Substitutions in a nanobody against a Halapricum acetyltransferase

The target is a GNAT family acetyltransferase from Halapricum, possibly a single domain of it: MTVREIRADDRDRLREIQQAVLSDPSPSVLAAALDGPLFGLVAEDSGAVVGYLLAVIGETRTYVPELAVAADTQRRGHGSALLAAAIDRLCERSVRTVRLTTRADDPAARAFYEQQGFESVERIPDHYDDADGVVYERRIDG

The starting binder is this nanobody, numbered sequentially along its chain: QVQLVESGGGLVQVGGSLRLSCVVSGSDFTLDSIGWYRQAPGKRREMVADIYAVNYALYAGSVKGRFTISRDNAKKTSYLQMNNVKPEDTGVYYCRLDSPEYYWGQGTQVTVSS

Predicted complex (target, then binder):
Amino acid sequence: MTVREIRADDRDRLREIQQAVLSDPSPSVLAAALDGPLFGLVAEDSGAVVGYLLAVIGETRTYVPELAVAADTQRRGHGSALLAAAIDRLCERSVRTVRLTTRADDPAARAFYEQQGFESVERIPDHYDDADGVVYERRIDG
Amino acid sequence: QVQLVESGGGLVQVGGSLRLSCVVSGSDFTLDSIGWYRQAPGKRREMVADIYAVNYALYAGSVKGRFTISRDNAKKTSYLQMNNVKPEDTGVYYCRLDSPEYYWGQGTQVTVSS
Repeated sequence: MTVREIRADDRDRLREIQQAVLSDPSPSVLAAALDGPLFGLVAEDSGAVVGYLLAVIGETRTYVPELAVAADTQRRGHGSALLAAAIDRLCERSVRTVRLTTRADDPAARAFYEQQGFESVERIPDHYDDADGVVYERRIDG
Repeated sequence: QVQLVESGGGLVQVGGSLRLSCVVSGSDFTLDSIGWYRQAPGKRREMVADIYAVNYALYAGSVKGRFTISRDNAKKTSYLQMNNVKPEDTGVYYCRLDSPEYYWGQGTQVTVSS
């Protein structure tokens, strides 16, 4: 398993993963990572792209709008590897915090982020069609 | 010292529009993240919108599609464009800057009337 930066020829595979696994996918955000200003990482397993992470990197704070892993490869540590690789790269910058939002009614996702050192810091009412969003934050030591 | 001043609040008819402004002074940093919050009478303050680098924005579900957060880093100003307002949008609107500490404005009242 390897983690690398996103490339333009990942486009079709990443769109497939996005639409298959995310309940609120954003094609425009994925396009921004492929073509322009957003940062992106992909996870490869046995030569196949199996997941990705997108990041909006500011001077002191980063937001992760999407983290997705193909359904047939979930629970193999790809999500943890993507997040760890992102944190490592952010430690090399002046970034002090990372934030993301997940569904309030998804205990597995919440447990995953809490195990990765994130804490819930805010609730966004009805952020998803049928659920609140919970904003998680992790501090990055400078 | 960092100060945030909201303006643009007032009385607005149901279905109408209003634009709020938040001017930040006393900081040399680019606005990495600035957000808008609101508090209705007798309720907790809740997030309305937040904006990150490259104008990536988050919205509360009740305002998605009706409100737009934006910023002008040269003017150190964030805007909240409120369209198609509803009675439940009534409250005091605050801006918050997260850089490097949390800073809050004093708030501006928005009242939606029919």

All structures here are modelled, and all effects on binding are predicted from those models rather than measured.

Is changing binder Tyr52 to Asp worth it? Probably not; binding is predicted to fall sharply. This CDR2 tyrosine rests against target Arg61 and Tyr63, whereas the aspartate variant cannot be placed reliably on the target. Aspartate may be too short to cover the same surface.

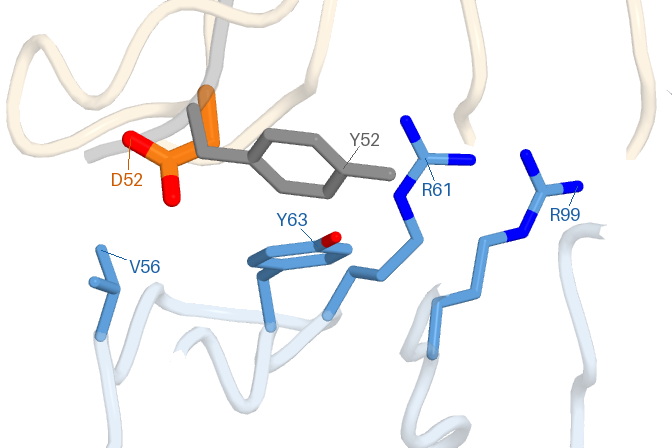
Tyr52 to Asp, overlaid on the earlier pose, with the old side chain gray, the new one orange, and target Val56, Arg61, Tyr63 and Arg99 blue. Throughout, dashed lines are the polar contacts of just the one model drawn; the text goes by what most predictions agree on, which may be fewer bonds.

True or false: combining binder Ser33 to Ala, Tyr52 to Leu, Leu58 to Ile and Ser99 to Asn changes binding very little? False; predicted binding deteriorates greatly. Originally, Ser33 hydrogen-bonds to target Arg61, Tyr52 and Leu58 both meet target Tyr63, and Ser99 grazes target Thr60. No dependable binding arrangement emerges afterward, and no single substitution can be blamed.

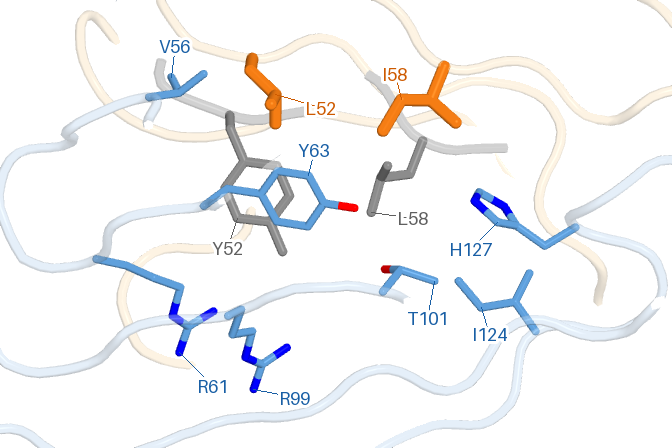
Tyr52 to Leu and Leu58 to Ile, near target Arg61, Tyr63, Ile124 and His127.

Would Tyr52 to Gln strengthen the binder's grip? No, the modelled grip is much weaker. Glutamine still reaches target Tyr63 but gives up Arg61, and binder Asp32 loses contact with target Gly58. A new contact between binder Val54 and target Val56 apparently does not compensate.

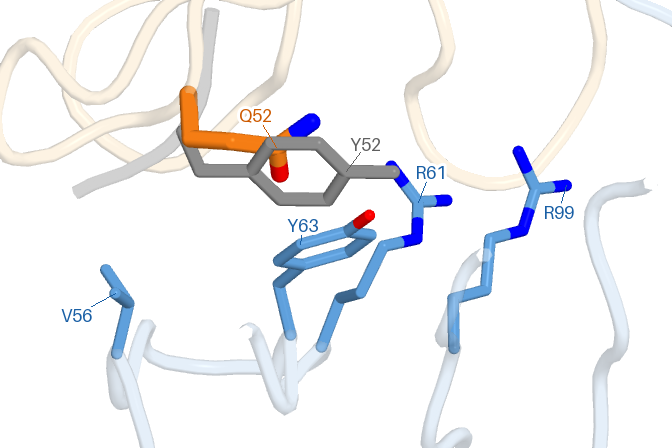
Tyr52 to Gln, with target Val56, Arg61, Tyr63 and Arg99.

Weaker or stronger: the binder with Tyr56 to Phe and Leu58 to Arg, both in CDR2? Far weaker, by prediction. Phenylalanine keeps target Val56, Tyr63 and Pro65 and adds Val29, while arginine gains hydrogen bonds to target Tyr63 and Thr101. Losses elsewhere, including the bond from binder Tyr59's backbone to target His127, may outweigh these local gains.

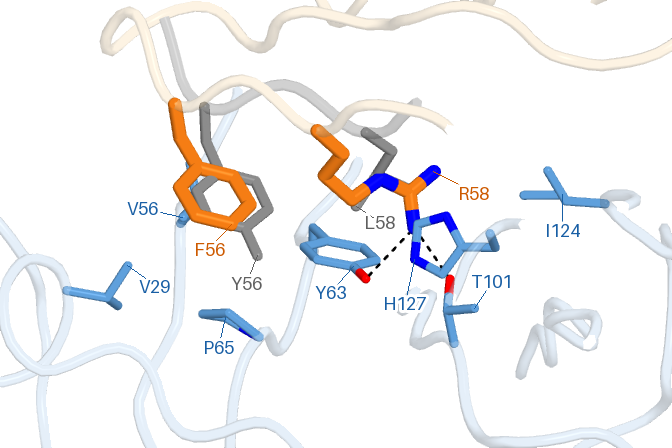
Tyr56 to Phe and Leu58 to Arg, among target Val29, Tyr63, Pro65, Thr101 and His127.

Does binding drop when binder Asp50 changes to Arg? No, it is predicted to climb, and this becomes the best design so far. The CDR2 aspartate scarcely meets target Arg99, and arginine puts a like charge beside it, which does not explain a gain. The benefit may be indirect: binder Val54 now meets target Val56 and binder Leu58 meets target Ile124, while binder Asp98 trades its salt bridge to target Arg61 for a backbone hydrogen bond.

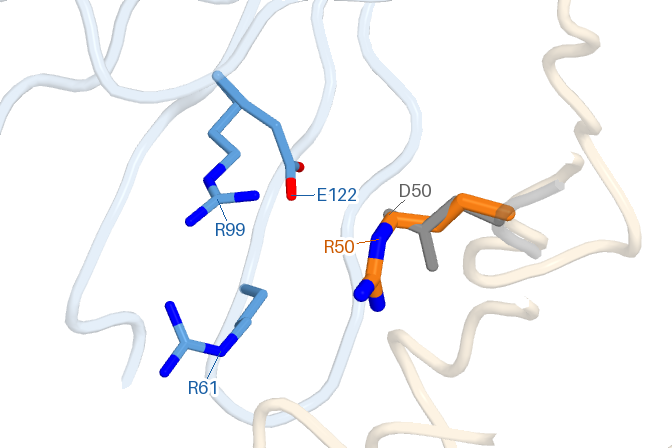
Asp50 to Arg, with target Arg61, Arg99 and Glu122.

With Arg50 carried forward, what is the outcome of binder Val54 to Phe? No meaningful shift in binding is predicted, so valine stays. The larger CDR2 side chain reaches target loop residues Pro37 and Leu38 but leaves target Val56, plausibly an even exchange of hydrophobic contact.

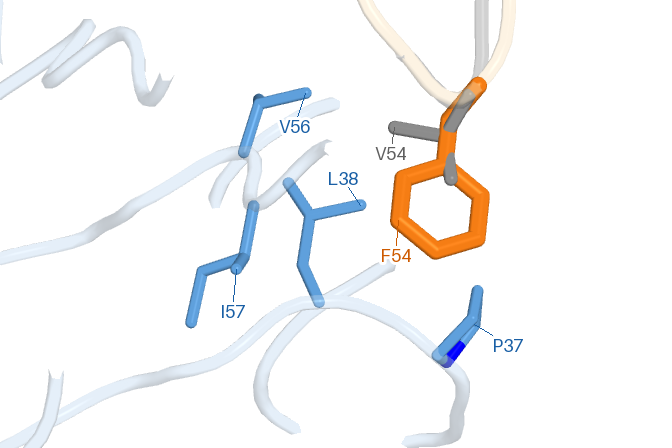
Val54 to Phe, beside target Pro37, Leu38, Val56 and Ile57.

Is it worth pairing binder Ser33 to Ala with Tyr56 to Val? Probably not; a large fall in binding is expected. Ser33 only brushes target Arg61, and alanine makes no lasting contact. Valine keeps the tyrosine's partners, but the binder shifts, and its framework residues Tyr37 and Glu46 no longer rest against target Glu122 and Pro125. The shorter side chain might cause that movement, though this pair does not isolate it.

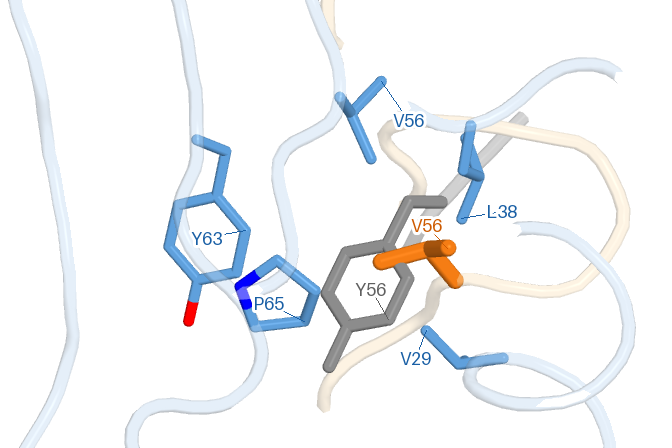
Tyr56 to Val, among target Val29, Leu38, Val56, Tyr63 and Pro65.

True or false: compared with the best design so far, binder Tyr52 to Arg makes little difference? False; computed binding is far worse. Tyrosine lies against target Tyr63, while arginine leaves the complex without a trustworthy model. Another positive charge near binder Arg50 and target Arg99 may be hard to accommodate.

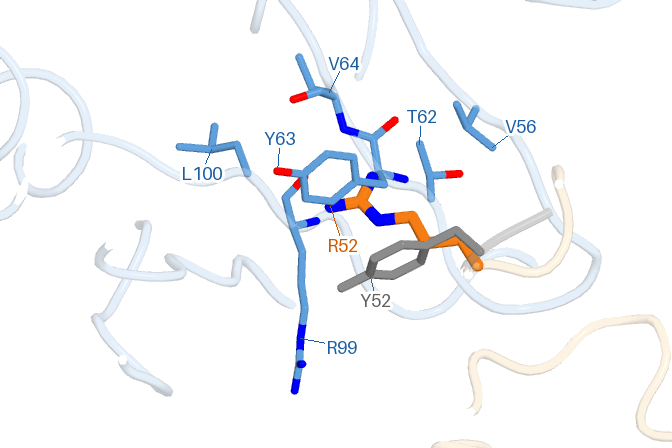
Tyr52 to Arg, overlaid on the earlier pose, near target Val56, Tyr63 and Arg99.

Would Tyr56 to Met tighten the binder's hold? No, it is predicted to loosen it greatly. Methionine touches the same target residues, Val29, Val56, Tyr63 and Pro65, but binder Leu58 loses target Ile124. A flexible chain may fill this largely hydrophobic patch less well than tyrosine's rigid ring.

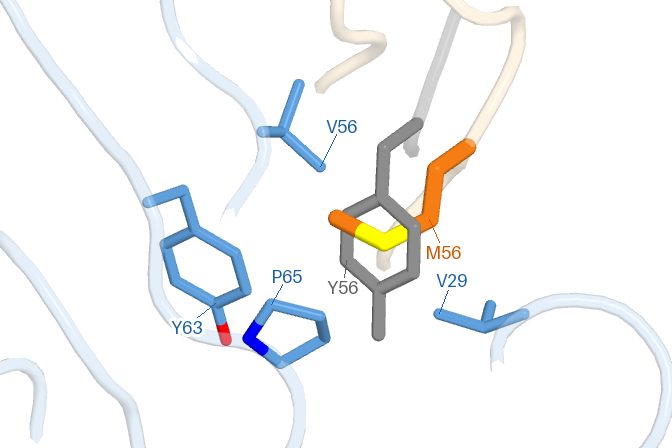
Tyr56 to Met, with target Val29, Val56, Tyr63 and Pro65.

Weaker or stronger: the binder with Ala53 to Pro and Asp98 to Asn? Much weaker, according to the prediction. Beforehand, Ala53 in CDR2 skims target Val56, Ile57 and Gly58, while Asp98 in CDR3 makes a backbone hydrogen bond to target Arg61 and a salt bridge to target Arg99. The variant has no reliable placement on the target. Proline may distort its loop, and asparagine lacks the charge for that bridge, so either could be responsible.

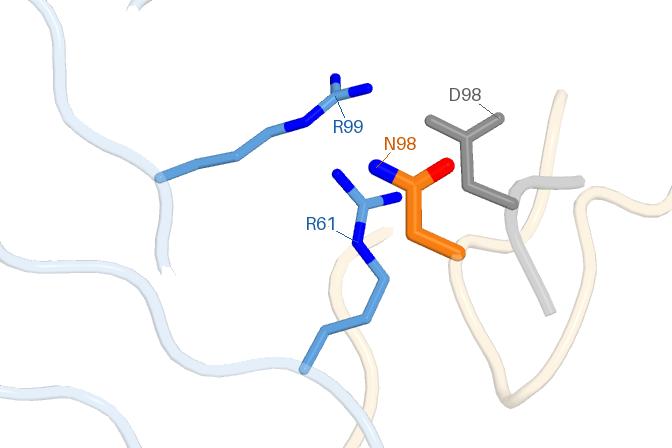
Asp98 to Asn, with target Arg61 and Arg99.

Does binding drop with binder Thr30 to Gly and Val54 to Phe? No, predicted binding rises, and both join Arg50 in the best design so far. In CDR1, threonine's packing against target Glu59 gives way to a backbone hydrogen bond, perhaps allowed by glycine's flexibility. Phe54 now spans target Pro37, Leu38 and Val56 together. Since Phe54 alone makes little difference, the gain probably needs Gly30, by itself or in partnership.

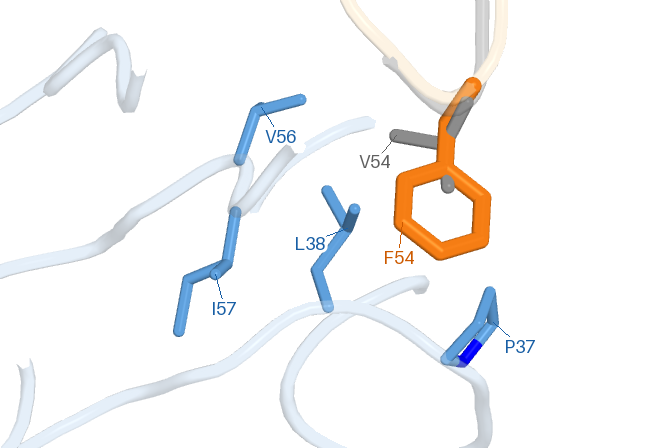
Val54 to Phe, with target Pro37, Leu38, Val56 and Ile57.

What does changing binder Arg96 to Asn do to binding? A reduction is predicted. This CDR3 arginine sits near the like charge of target Arg99 but forms a salt bridge with target Glu122, whereas asparagine makes no persistent contact. Binder Arg50, which by now also bridges to Glu122, loses that link too. Leaving this acidic residue without both partners probably costs more than easing the repulsion saves.

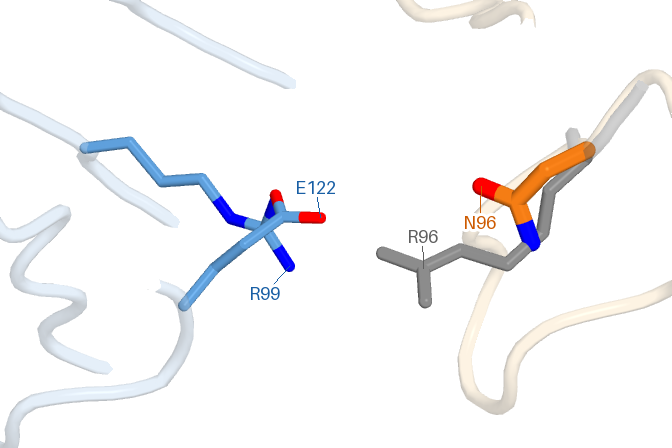
Arg96 to Asn, with target Arg99 and Glu122.

Is it worth combining binder Phe29 to Asp, Tyr52 to Glu, Tyr59 to Phe and Pro100 to Asp? Probably, yes; a gain in binding is predicted, and all four are carried forward. Where Phe29 only grazes target Glu59, Asp29 forms a salt bridge with target Arg96. Glu52 keeps target Tyr63 but gives up the tyrosine's contact with target Arg99. Phe59 preserves the backbone hydrogen bond to target His127, which needs no hydroxyl. Pro100 hardly meets target Arg96, and Asp100 has no stable partner. The new bridge is a plausible source of the gain, as is binder Ala53 settling against target Val56 and Ile57, but no substitution is isolated.

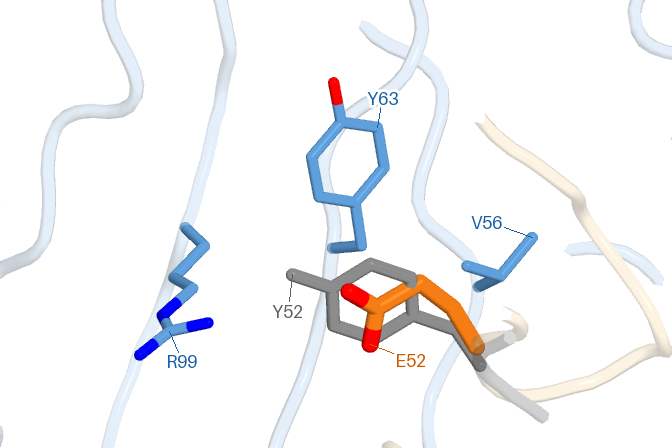
Tyr52 to Glu, with target Val56, Tyr63 and Arg99.

True or false: binder Asp29 to Gly, Phe59 to Trp, Arg96 to Tyr and Asp98 to Ala together leave binding much as it is? False; modelled binding deteriorates. Gly29, Tyr96 and Ala98 give up salt bridges to target Arg96, Glu122 and Arg99, respectively, while Trp59 retains the backbone bond to target His127. Tyr96 hydrogen-bonds to target Arg99 and binder Arg50 pairs with target Glu122, but these seem too little to replace the lost charge pairs.

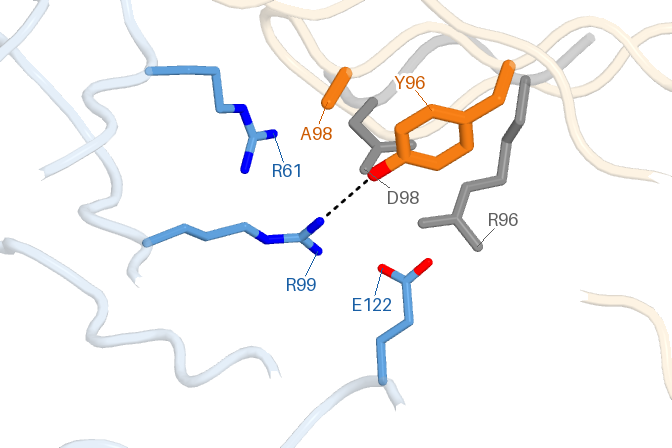
Asp98 to Ala and Arg96 to Tyr, with target Arg61, Arg99 and Glu122.

Would Asp29 to Tyr with Ser99 to Glu strengthen the binder's grip? No, predicted binding stays roughly level, and neither is kept. Tyr29 exchanges the salt bridge to target Arg96 for packing against target Glu59 and Thr60, perhaps a fair trade. In CDR3, Glu99 makes the same backbone hydrogen bond to target Arg61 as serine.

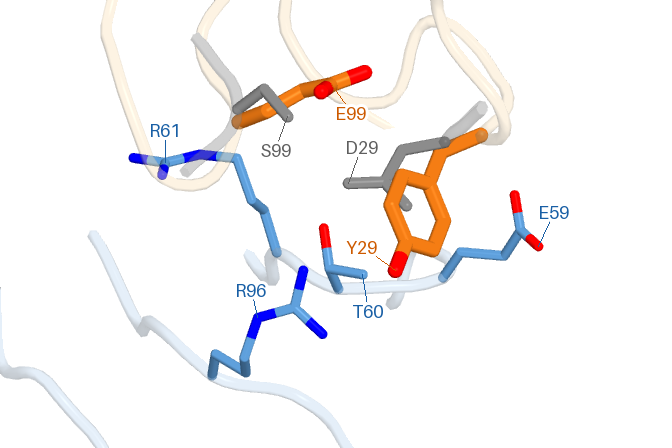
Asp29 to Tyr and Ser99 to Glu, with target Glu59, Thr60, Arg61 and Arg96.

Weaker or stronger: the binder with Ala53 to Met and Phe54 to Ile? Binding is expected to be weaker. Methionine keeps target Val56, leaves Ile57 and reaches Arg61, Thr62 and Tyr63. Isoleucine loses target Pro37 and Leu38 and only brushes Val56. In CDR1, binder Asp29 loses its salt bridge and Asp32 its backbone partner at target Glu59, suggesting that the reshaped CDR2 also unsettles the neighboring loop.

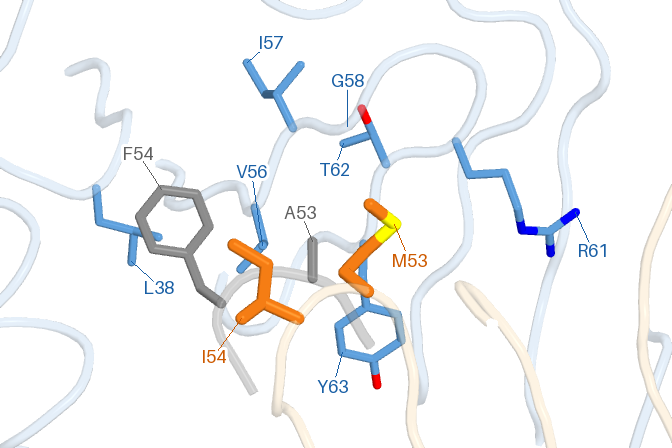
Ala53 to Met and Phe54 to Ile, among target Leu38, Val56, Ile57, Arg61, Thr62 and Tyr63.

The best design overall carries Phe29 to Asp, Thr30 to Gly, Asp50 to Arg, Tyr52 to Glu, Val54 to Phe, Tyr59 to Phe and Pro100 to Asp. Its interface is modelled with confidence, and its predicted binding is far better than the starting binder's.

Its sequence is: QVQLVESGGGLVQVGGSLRLSCVVSGSDDGLDSIGWYRQAPGKRREMVARIEAFNYALFAGSVKGRFTISRDNAKKTSYLQMNNVKPEDTGVYYCRLDSDEYYWGQGTQVTVSS

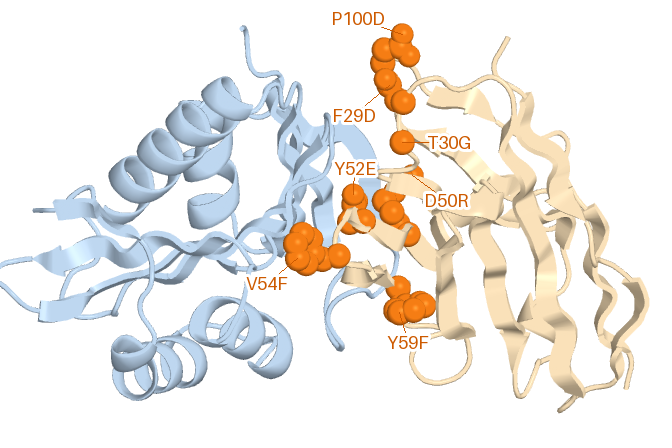
The final complex, with the target pale blue, the binder pale orange, and side chains that differ from the start as orange spheres.

The predictions favor a binder whose CDR2 covers the target's hydrophobic surface. Binder Tyr56 lies on target Val29, Val56, Tyr63 and Pro65, and binder Leu58 on target Tyr63, Ile124 and His127; every variant replacing either fares far worse. A small Ala53 and an aromatic Phe54 extend that cover, the latter favored in company with Gly30.

Around this patch, the models favor charge pairs: binder Arg96 with target Glu122, binder Asp98 with target Arg99, and binder Asp29 with target Arg96, though tyrosine may serve as well at position 29. Arginine is preferred to aspartate at binder position 50 despite a nearby like charge. Binder Gly30 and Asp32 hold the target loop at Glu59, and framework residues Tyr37, Glu46, Met47 and Gly61 line the target stretch from Glu122 to Asp126. Binder positions 59 and 99 bond through their backbones and appear more tolerant.

The predictions argue against neutralizing binder Arg96 or Asp98, and against Asp, Gln or Arg at binder position 52, where glutamate succeeds as part of a combination but is untested alone.